Researcher: The target is a J domain-containing protein from Planctomycetota.

Target sequence: MTMKQDPYELLGIERTFEIDPDLLQKRYVALSAQHHPDKFVDPIEQMDAAEMSSSINTAFQSLKDDELRANVLLELMGGPTKEQDKSLPPTLLMEMMEVREEMEEAVEQKNNDVVQKLRQWAIEEREEYLGMLGQLFAKIGKDQVTEEQGKQIRLHLNSLRYIERMLEQTPEEV

Starting minibinder: MEEFSRSVREDLVRELLEQIDRLSPESREALQALKEYFEEQGFKAPLSPEQREALRRIVEELDQ

This is the structural model for those sequences.
């Protein structure tokens, strides 16, 4: 997603962290059908429709995923990007160091019970971070973030990215 | 998976060094020893139980 277009505006969805996924899907399908290039005969209109369809798909992808949506929302509210603030909590990093080492051993030994236990830990951590993000965004409402609010949300998002990376890089079973 | 584990240790040392002013002199010395260990042996080098406990105590100090 780029800051060229607000995906909430493009899709006609209230600018919040919590969204109705069925509503998001319905808006995506309706807008995609409305702007499908096949509906137009004029080549200029076909090109404009293709560009709009691409924008609609990009907006949908950016709001469908909870992590991407939180990043988009933080930026719209004036908060820092990951490039601007790469802070990570030392406590999470210490836990992750230990969990990753245990996971590597479990994968090598094909110990599926331990792999599942560690993946479950990561899934629960992800849900906790998403919950904390939801509470912070709800408390701020539609206002711009303060510097402290933006740093706090960014720290949680950086943490969430670390958890997601572990899940992406480990097998679902062994 | 090995690259992610190496990256976690690097990120941890970097975060601790960025907050070094918040650490006691004892923790700063322990962090410096760990940093030198990783510089000589690499970030994938095994950590002794004593080194792990030192890291844990440094992290706990920052969490207060």

Modeller: Every structure and binding outcome discussed here is computed, not measured.

Researcher: Is the binder with M1Q, F4I, S5A and D11W predicted to bind less or more avidly than the starting design?

Modeller: Far less avidly. I4 loses phenylalanine's contacts with target R165 and M166, and A5 cannot hydrogen-bond to target E104. W11 reaches target K86 and L88 but gives up the hydrogen bond to Y162. Lost polar bonds and aromatic packing may both matter, though no replacement is isolated.

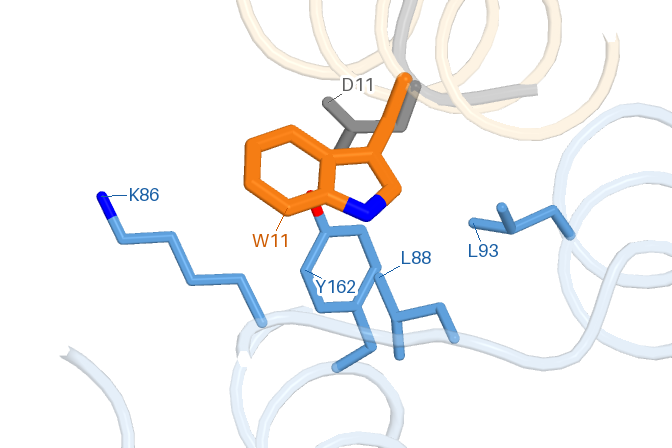
D11W beside target K86, L88, L93 and Y162, with the old side chain gray, the new one orange and target residues blue. The close-ups each come from a single predicted structure, whose polar contacts are dashed; the description keeps to bonds found in a majority of the models.

Researcher: Claim: D63A makes a better predicted binder. Agree or disagree?

Modeller: Disagree; it's about equal, so D63 stays. The aspartate in helix 3 rests against target T91, which alanine only grazes. That contact seems to contribute little.

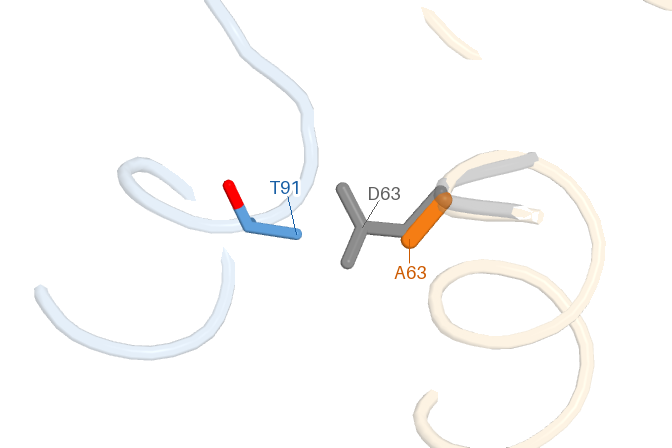
D63A beside target T91.

Researcher: Would L12M likely compromise the hold on the target?

Modeller: Yes, the predicted hold weakens. L12, in helix 1, sits against target P90, L93 and M94. Methionine trades P90 for target M97, while binder L47 loses its own contact with M97. Branched leucine probably fits this hydrophobic patch better than a long, flexible chain.

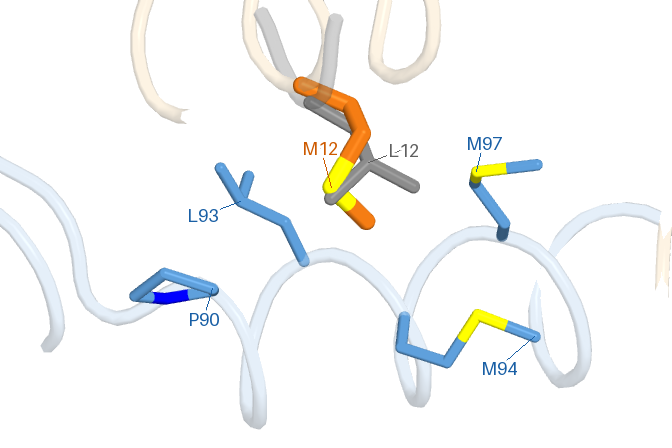
L12M among target P90, L93, M94 and M97.

Researcher: Is L12A tolerated without loss of predicted affinity?

Modeller: No, the predicted loss is large, and the binder has no reliable placement. A methyl group presumably cannot fill leucine's space against target P90, L93 and M94, which suggests that L12 anchors the interface.

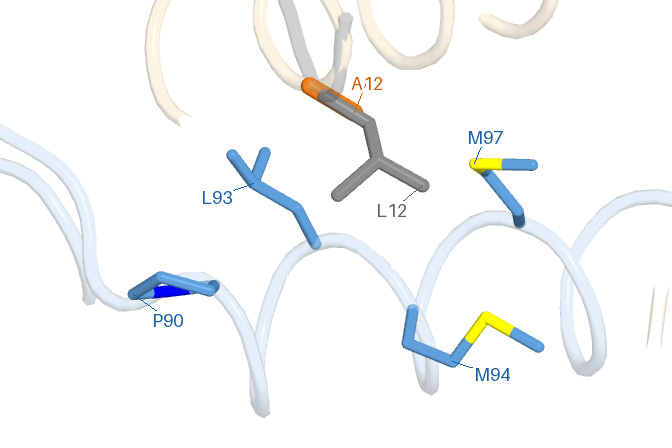
L12A with target P90, L93, M94 and M97.

Researcher: Would adopting E15Y, R52Y, V59T and D63L improve our hit?

Modeller: No, a large predicted setback. Y15 loses glutamate's hydrogen bond to the backbone of target L88, and Y52 turns a salt bridge with target E101 into a hydrogen bond. T59 and L63 both touch target P90, but neither keeps T91, and T59 also loses M94. The damage could be shared.

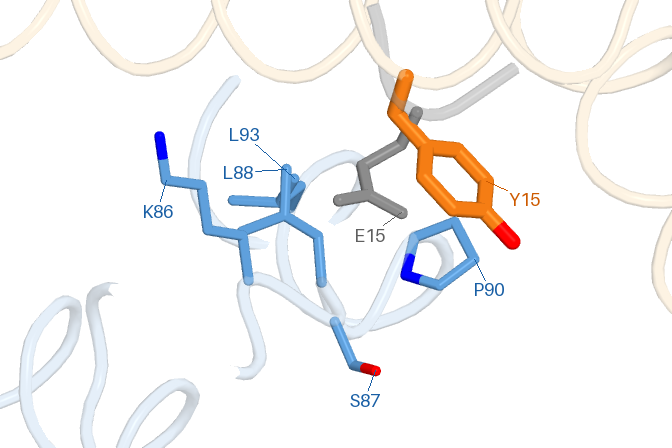
E15Y near target S87, L88, P90 and L93.

Researcher: Does the E2K variant bind less or more avidly in the predictions?

Modeller: Equally avidly, so E2 stays. In the binder's opening loop, glutamate only brushes target E104. Lysine hydrogen-bonds to it through the backbone, but the positive charge finds no salt bridge.

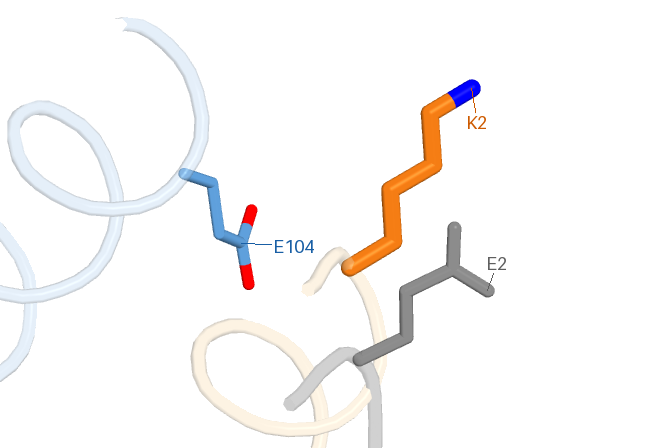
E2K beside target E104.

Researcher: Claim: L47M is a better predicted binder. Agree?

Modeller: Disagree; it's about equal. Either side chain at this loop position lies against target M97, so the two hydrophobic residues seem interchangeable. L47 stays.

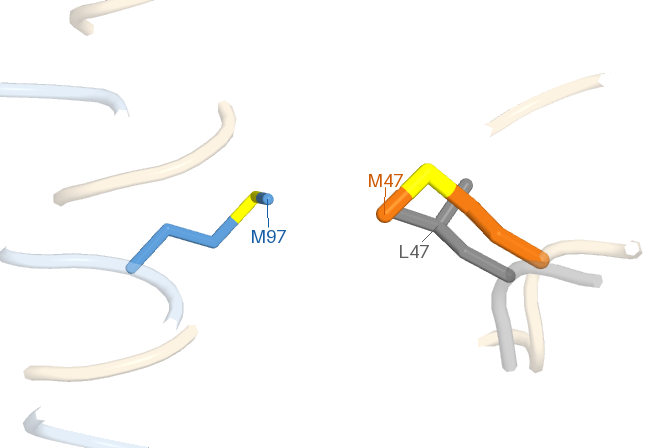
L47M beside target M97.

Researcher: Would R9A, E15D, R52Q and L55N together likely compromise the hold?

Modeller: Yes, severely, and the prediction settles on no dependable arrangement. The step removes both arginines that pair with target E101, shortens the side chain reaching target L88's backbone, and makes a contact with target M94 and M97 polar. Any of these could contribute.

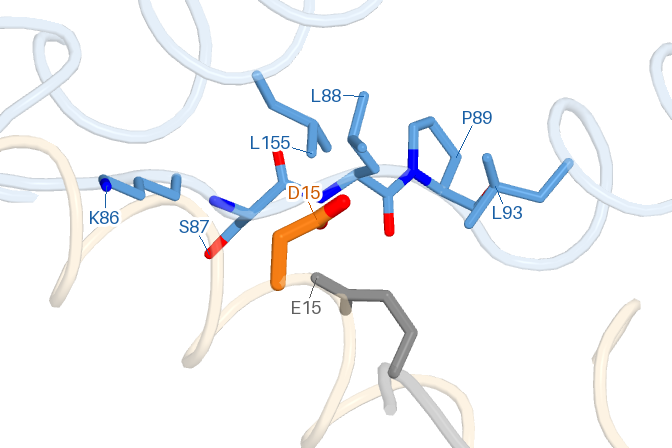
E15D, laid onto the earlier design's pose, near target S87, L88 and L93.

Researcher: Are V8L, D11L, L12V and R56V tolerated together?

Modeller: No, predicted affinity falls sharply and the binding position becomes uncertain. L11 cannot hydrogen-bond to target Y162, V56 cannot pair with target E98, and positions 8 and 12 change shape beside target L93. Hydrophobicity alone apparently isn't enough.

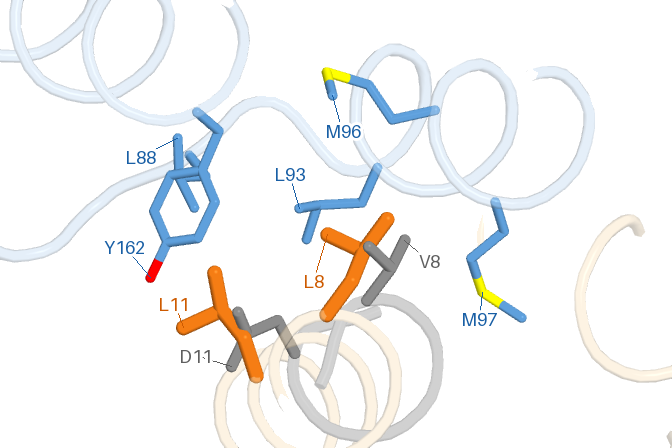
V8L and D11L near target L93, M96, M97 and Y162.

Researcher: Would switching to S5A, L12Y, L47R and R52L improve our hit?

Modeller: No, a major predicted setback, without a trustworthy model of the complex. Tyrosine may be too bulky for leucine's place, and R47 puts charge where leucine met target M97. A5 and L52 also forfeit polar bonds to target E104 and E101, so blame cannot be assigned.

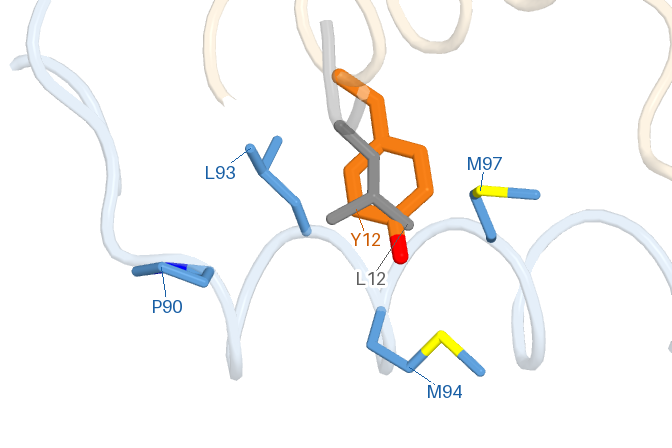
L12Y among target P90, L93, M94 and M97.

Researcher: Is E2D predicted to bind less or more avidly?

Modeller: More avidly, making it the best design so far. Where glutamate hardly met the target, aspartate forms a salt bridge with target R100 and a backbone hydrogen bond to E104, despite E104's like charge. Binder S5 and S7 gain hydrogen bonds to target R100 and Y162, respectively. K2 also made the backbone bond, so the benefit more likely comes from a short acid positioned to meet R100.

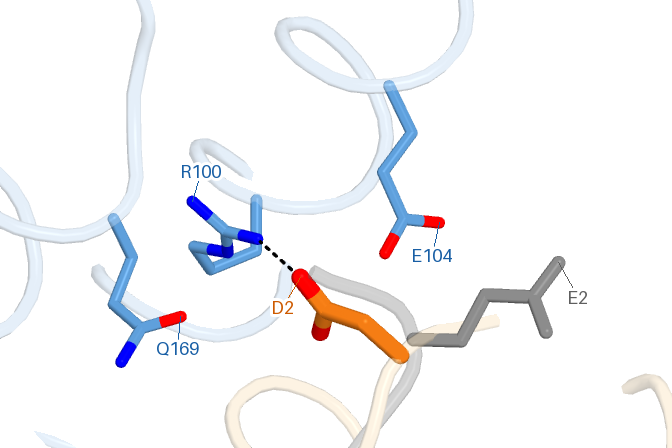
E2D with target R100, E104 and Q169.

Researcher: Claim: adding D11E gives a better predicted binder. Agree?

Modeller: Disagree; it's about equal, so D11 stays. The longer acid adds contact with target L88 but loses the hydrogen bond to Y162, and binder S7 loses its bonds to target Y162 and R165. Extra packing may offset these losses.

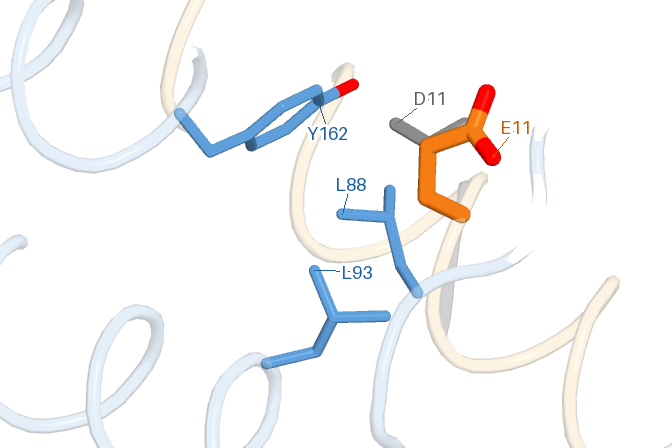
D11E beside target L88, L93 and Y162.

Researcher: Would V8I likely compromise the hold?

Modeller: Unlikely; the predicted hold stays the same. Isoleucine keeps valine's contacts with target M96, M97 and Y162 and adds L93 and R100. Binder S5 and S7 lose hydrogen bonds to target R100 and R165, perhaps cancelling the gain. V8 stays for this step.

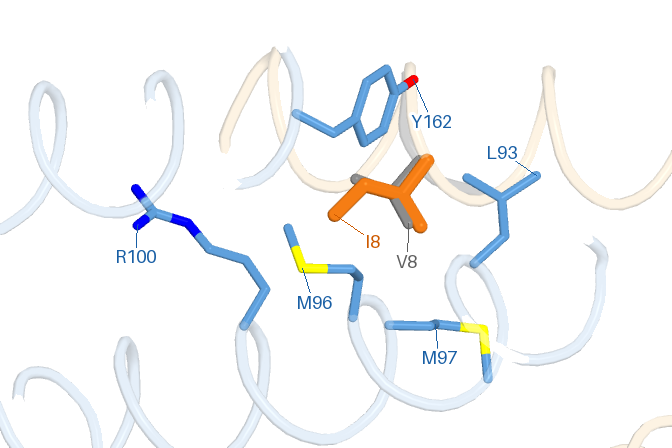
V8I among target L93, M96, M97, R100 and Y162.

Researcher: Are D2G, R9F, E15R and L55K tolerated together?

Modeller: No, much predicted affinity is lost, with no convincing docking. G2 and F9 cannot make the salt bridges to target R100 and E101. R15 reverses the charge beside target L88's backbone, and K55 brings charge to target M94 and M97. Each is a plausible liability.

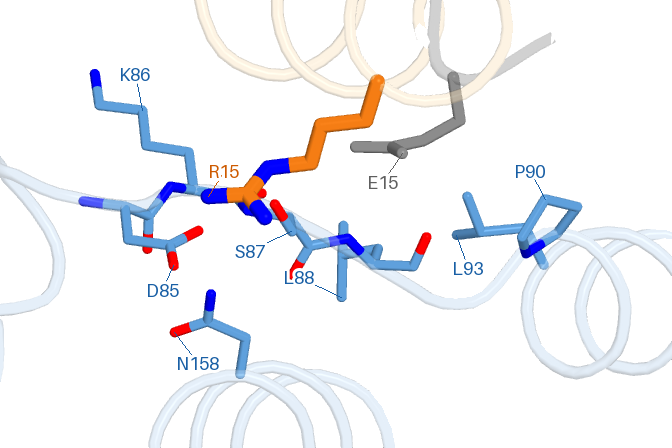
E15R, laid onto the earlier design's pose, near target K86, S87 and L88.

Researcher: Would swapping in S5L improve our hit?

Modeller: No, it's predicted to be a lateral change and isn't kept here. Serine hydrogen-bonds to target R100 and E104, whereas leucine lies against M97, R100 and E101. Packing along those long side chains seems to compensate for the lost bonds.

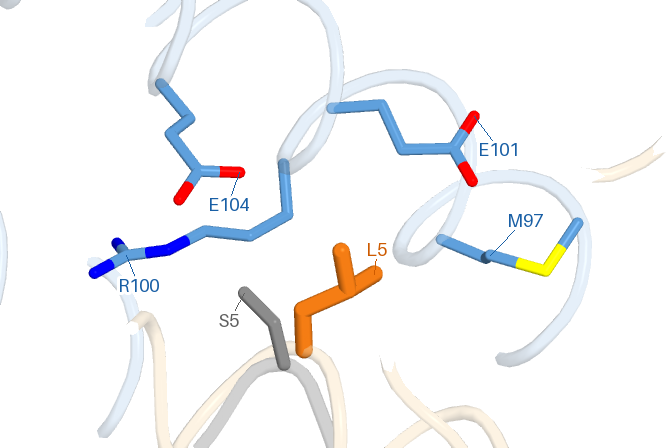
S5L with target M97, R100, E101 and E104.

Researcher: With S5L, S7Q, V8I and R9K together, is predicted binding less or more avid?

Modeller: More avid, and all four are carried forward. L5 and I8 broaden the packing around target M97 and R100. Q7 hydrogen-bonds to target Y162 and R165, while K9 keeps target M97 but loses the E101 salt bridge. S5L and V8I each cost binder S7 its R165 bond when tried alone, so longer glutamine may preserve it alongside the extra packing. No single replacement can take the credit.

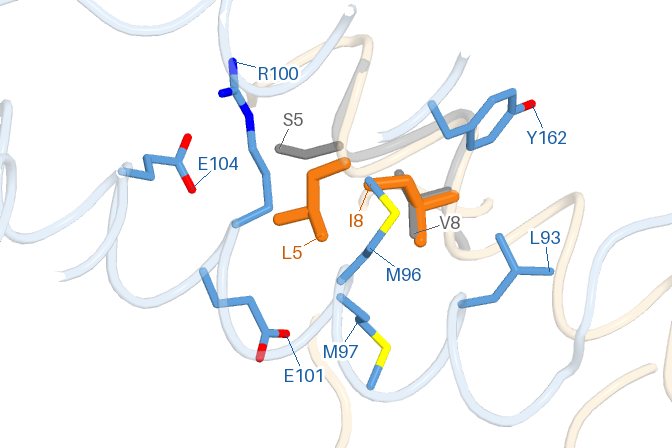
V8I and S5L among target L93, M96, M97, R100 and Y162.

Researcher: Claim: K9A, L12Q, R14Q and R52I make a better predicted binder. Agree?

Modeller: Disagree; it's predicted to bind far worse. Q12 hydrogen-bonds to target P90's backbone but loses M94 and puts an amide in a hydrophobic patch. I52 gives up the remaining salt bridge to target E101. A9 still touches target M97, and R14 had little contact to lose, so positions 12 and 52 are the likelier causes.

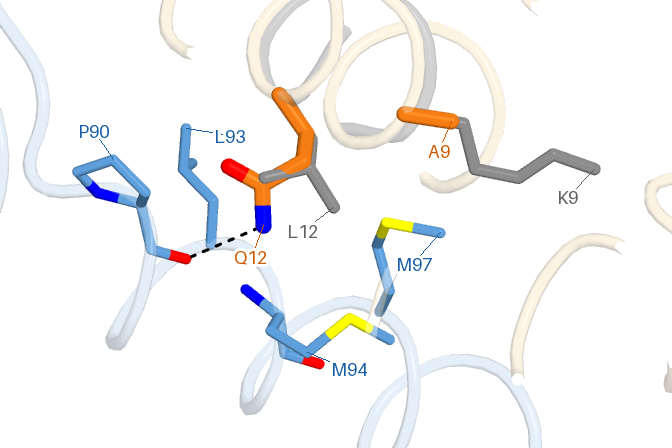
L12Q and K9A near target P90, L93, M94 and M97.

Researcher: Would Q7Y, L12Q, R14Y and L62F likely compromise the hold?

Modeller: Yes, badly, and the predicted placement is unreliable. Position 12 again turns polar, and the glutamine bonded to target Y162 and R165 is gone. Aromatic rings at 14 and 62 replace residues that scarcely met the target, and their effects cannot be separated from the rest.

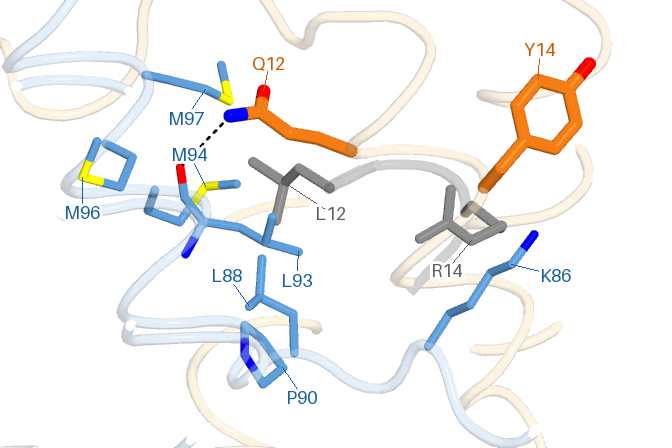
L12Q and R14Y near target L88, P90, L93 and M94.

Researcher: Which design is best overall?

Modeller: The one carrying E2D, S5L, S7Q, V8I and R9K. It has a confidently modelled interface and is predicted to bind far better than the start.

Its sequence: MDEFLRQIKEDLVRELLEQIDRLSPESREALQALKEYFEEQGFKAPLSPEQREALRRIVEELDQ

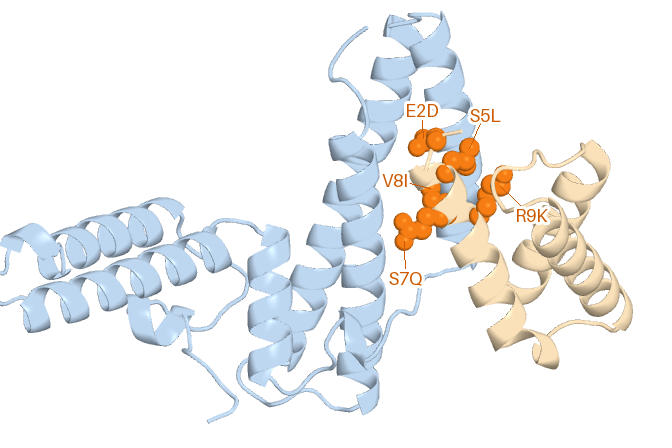
The final complex, with the target pale blue, the binder pale orange and side chains that differ from the start as orange spheres.

Researcher: What does this target want from a binder?

Modeller: The predictions favor well-fitted hydrophobic side chains over target P90, L93, M94, M96 and M97. The clearest preference is binder leucine 12, where both methionine and alanine fare worse. Binder F4, L5, I8, L55 and V59 extend that packing, with valine also accepted at 8 and either leucine or methionine at 47.

Around this core, they favor a short acid at binder position 2 for target R100. The best design also uses Q7 for target Y162 and R165, D11 for Y162, E15 for L88's backbone, and R52 and R56 for E101 and E98. Glutamate is tolerated at 11, as is alanine at 63.

They argue against shrinking position 12, adding polar or charged groups to the hydrophobic core, and stripping several polar contacts at once. The latter two warnings rest on combined replacements, so they are less certain for any one position.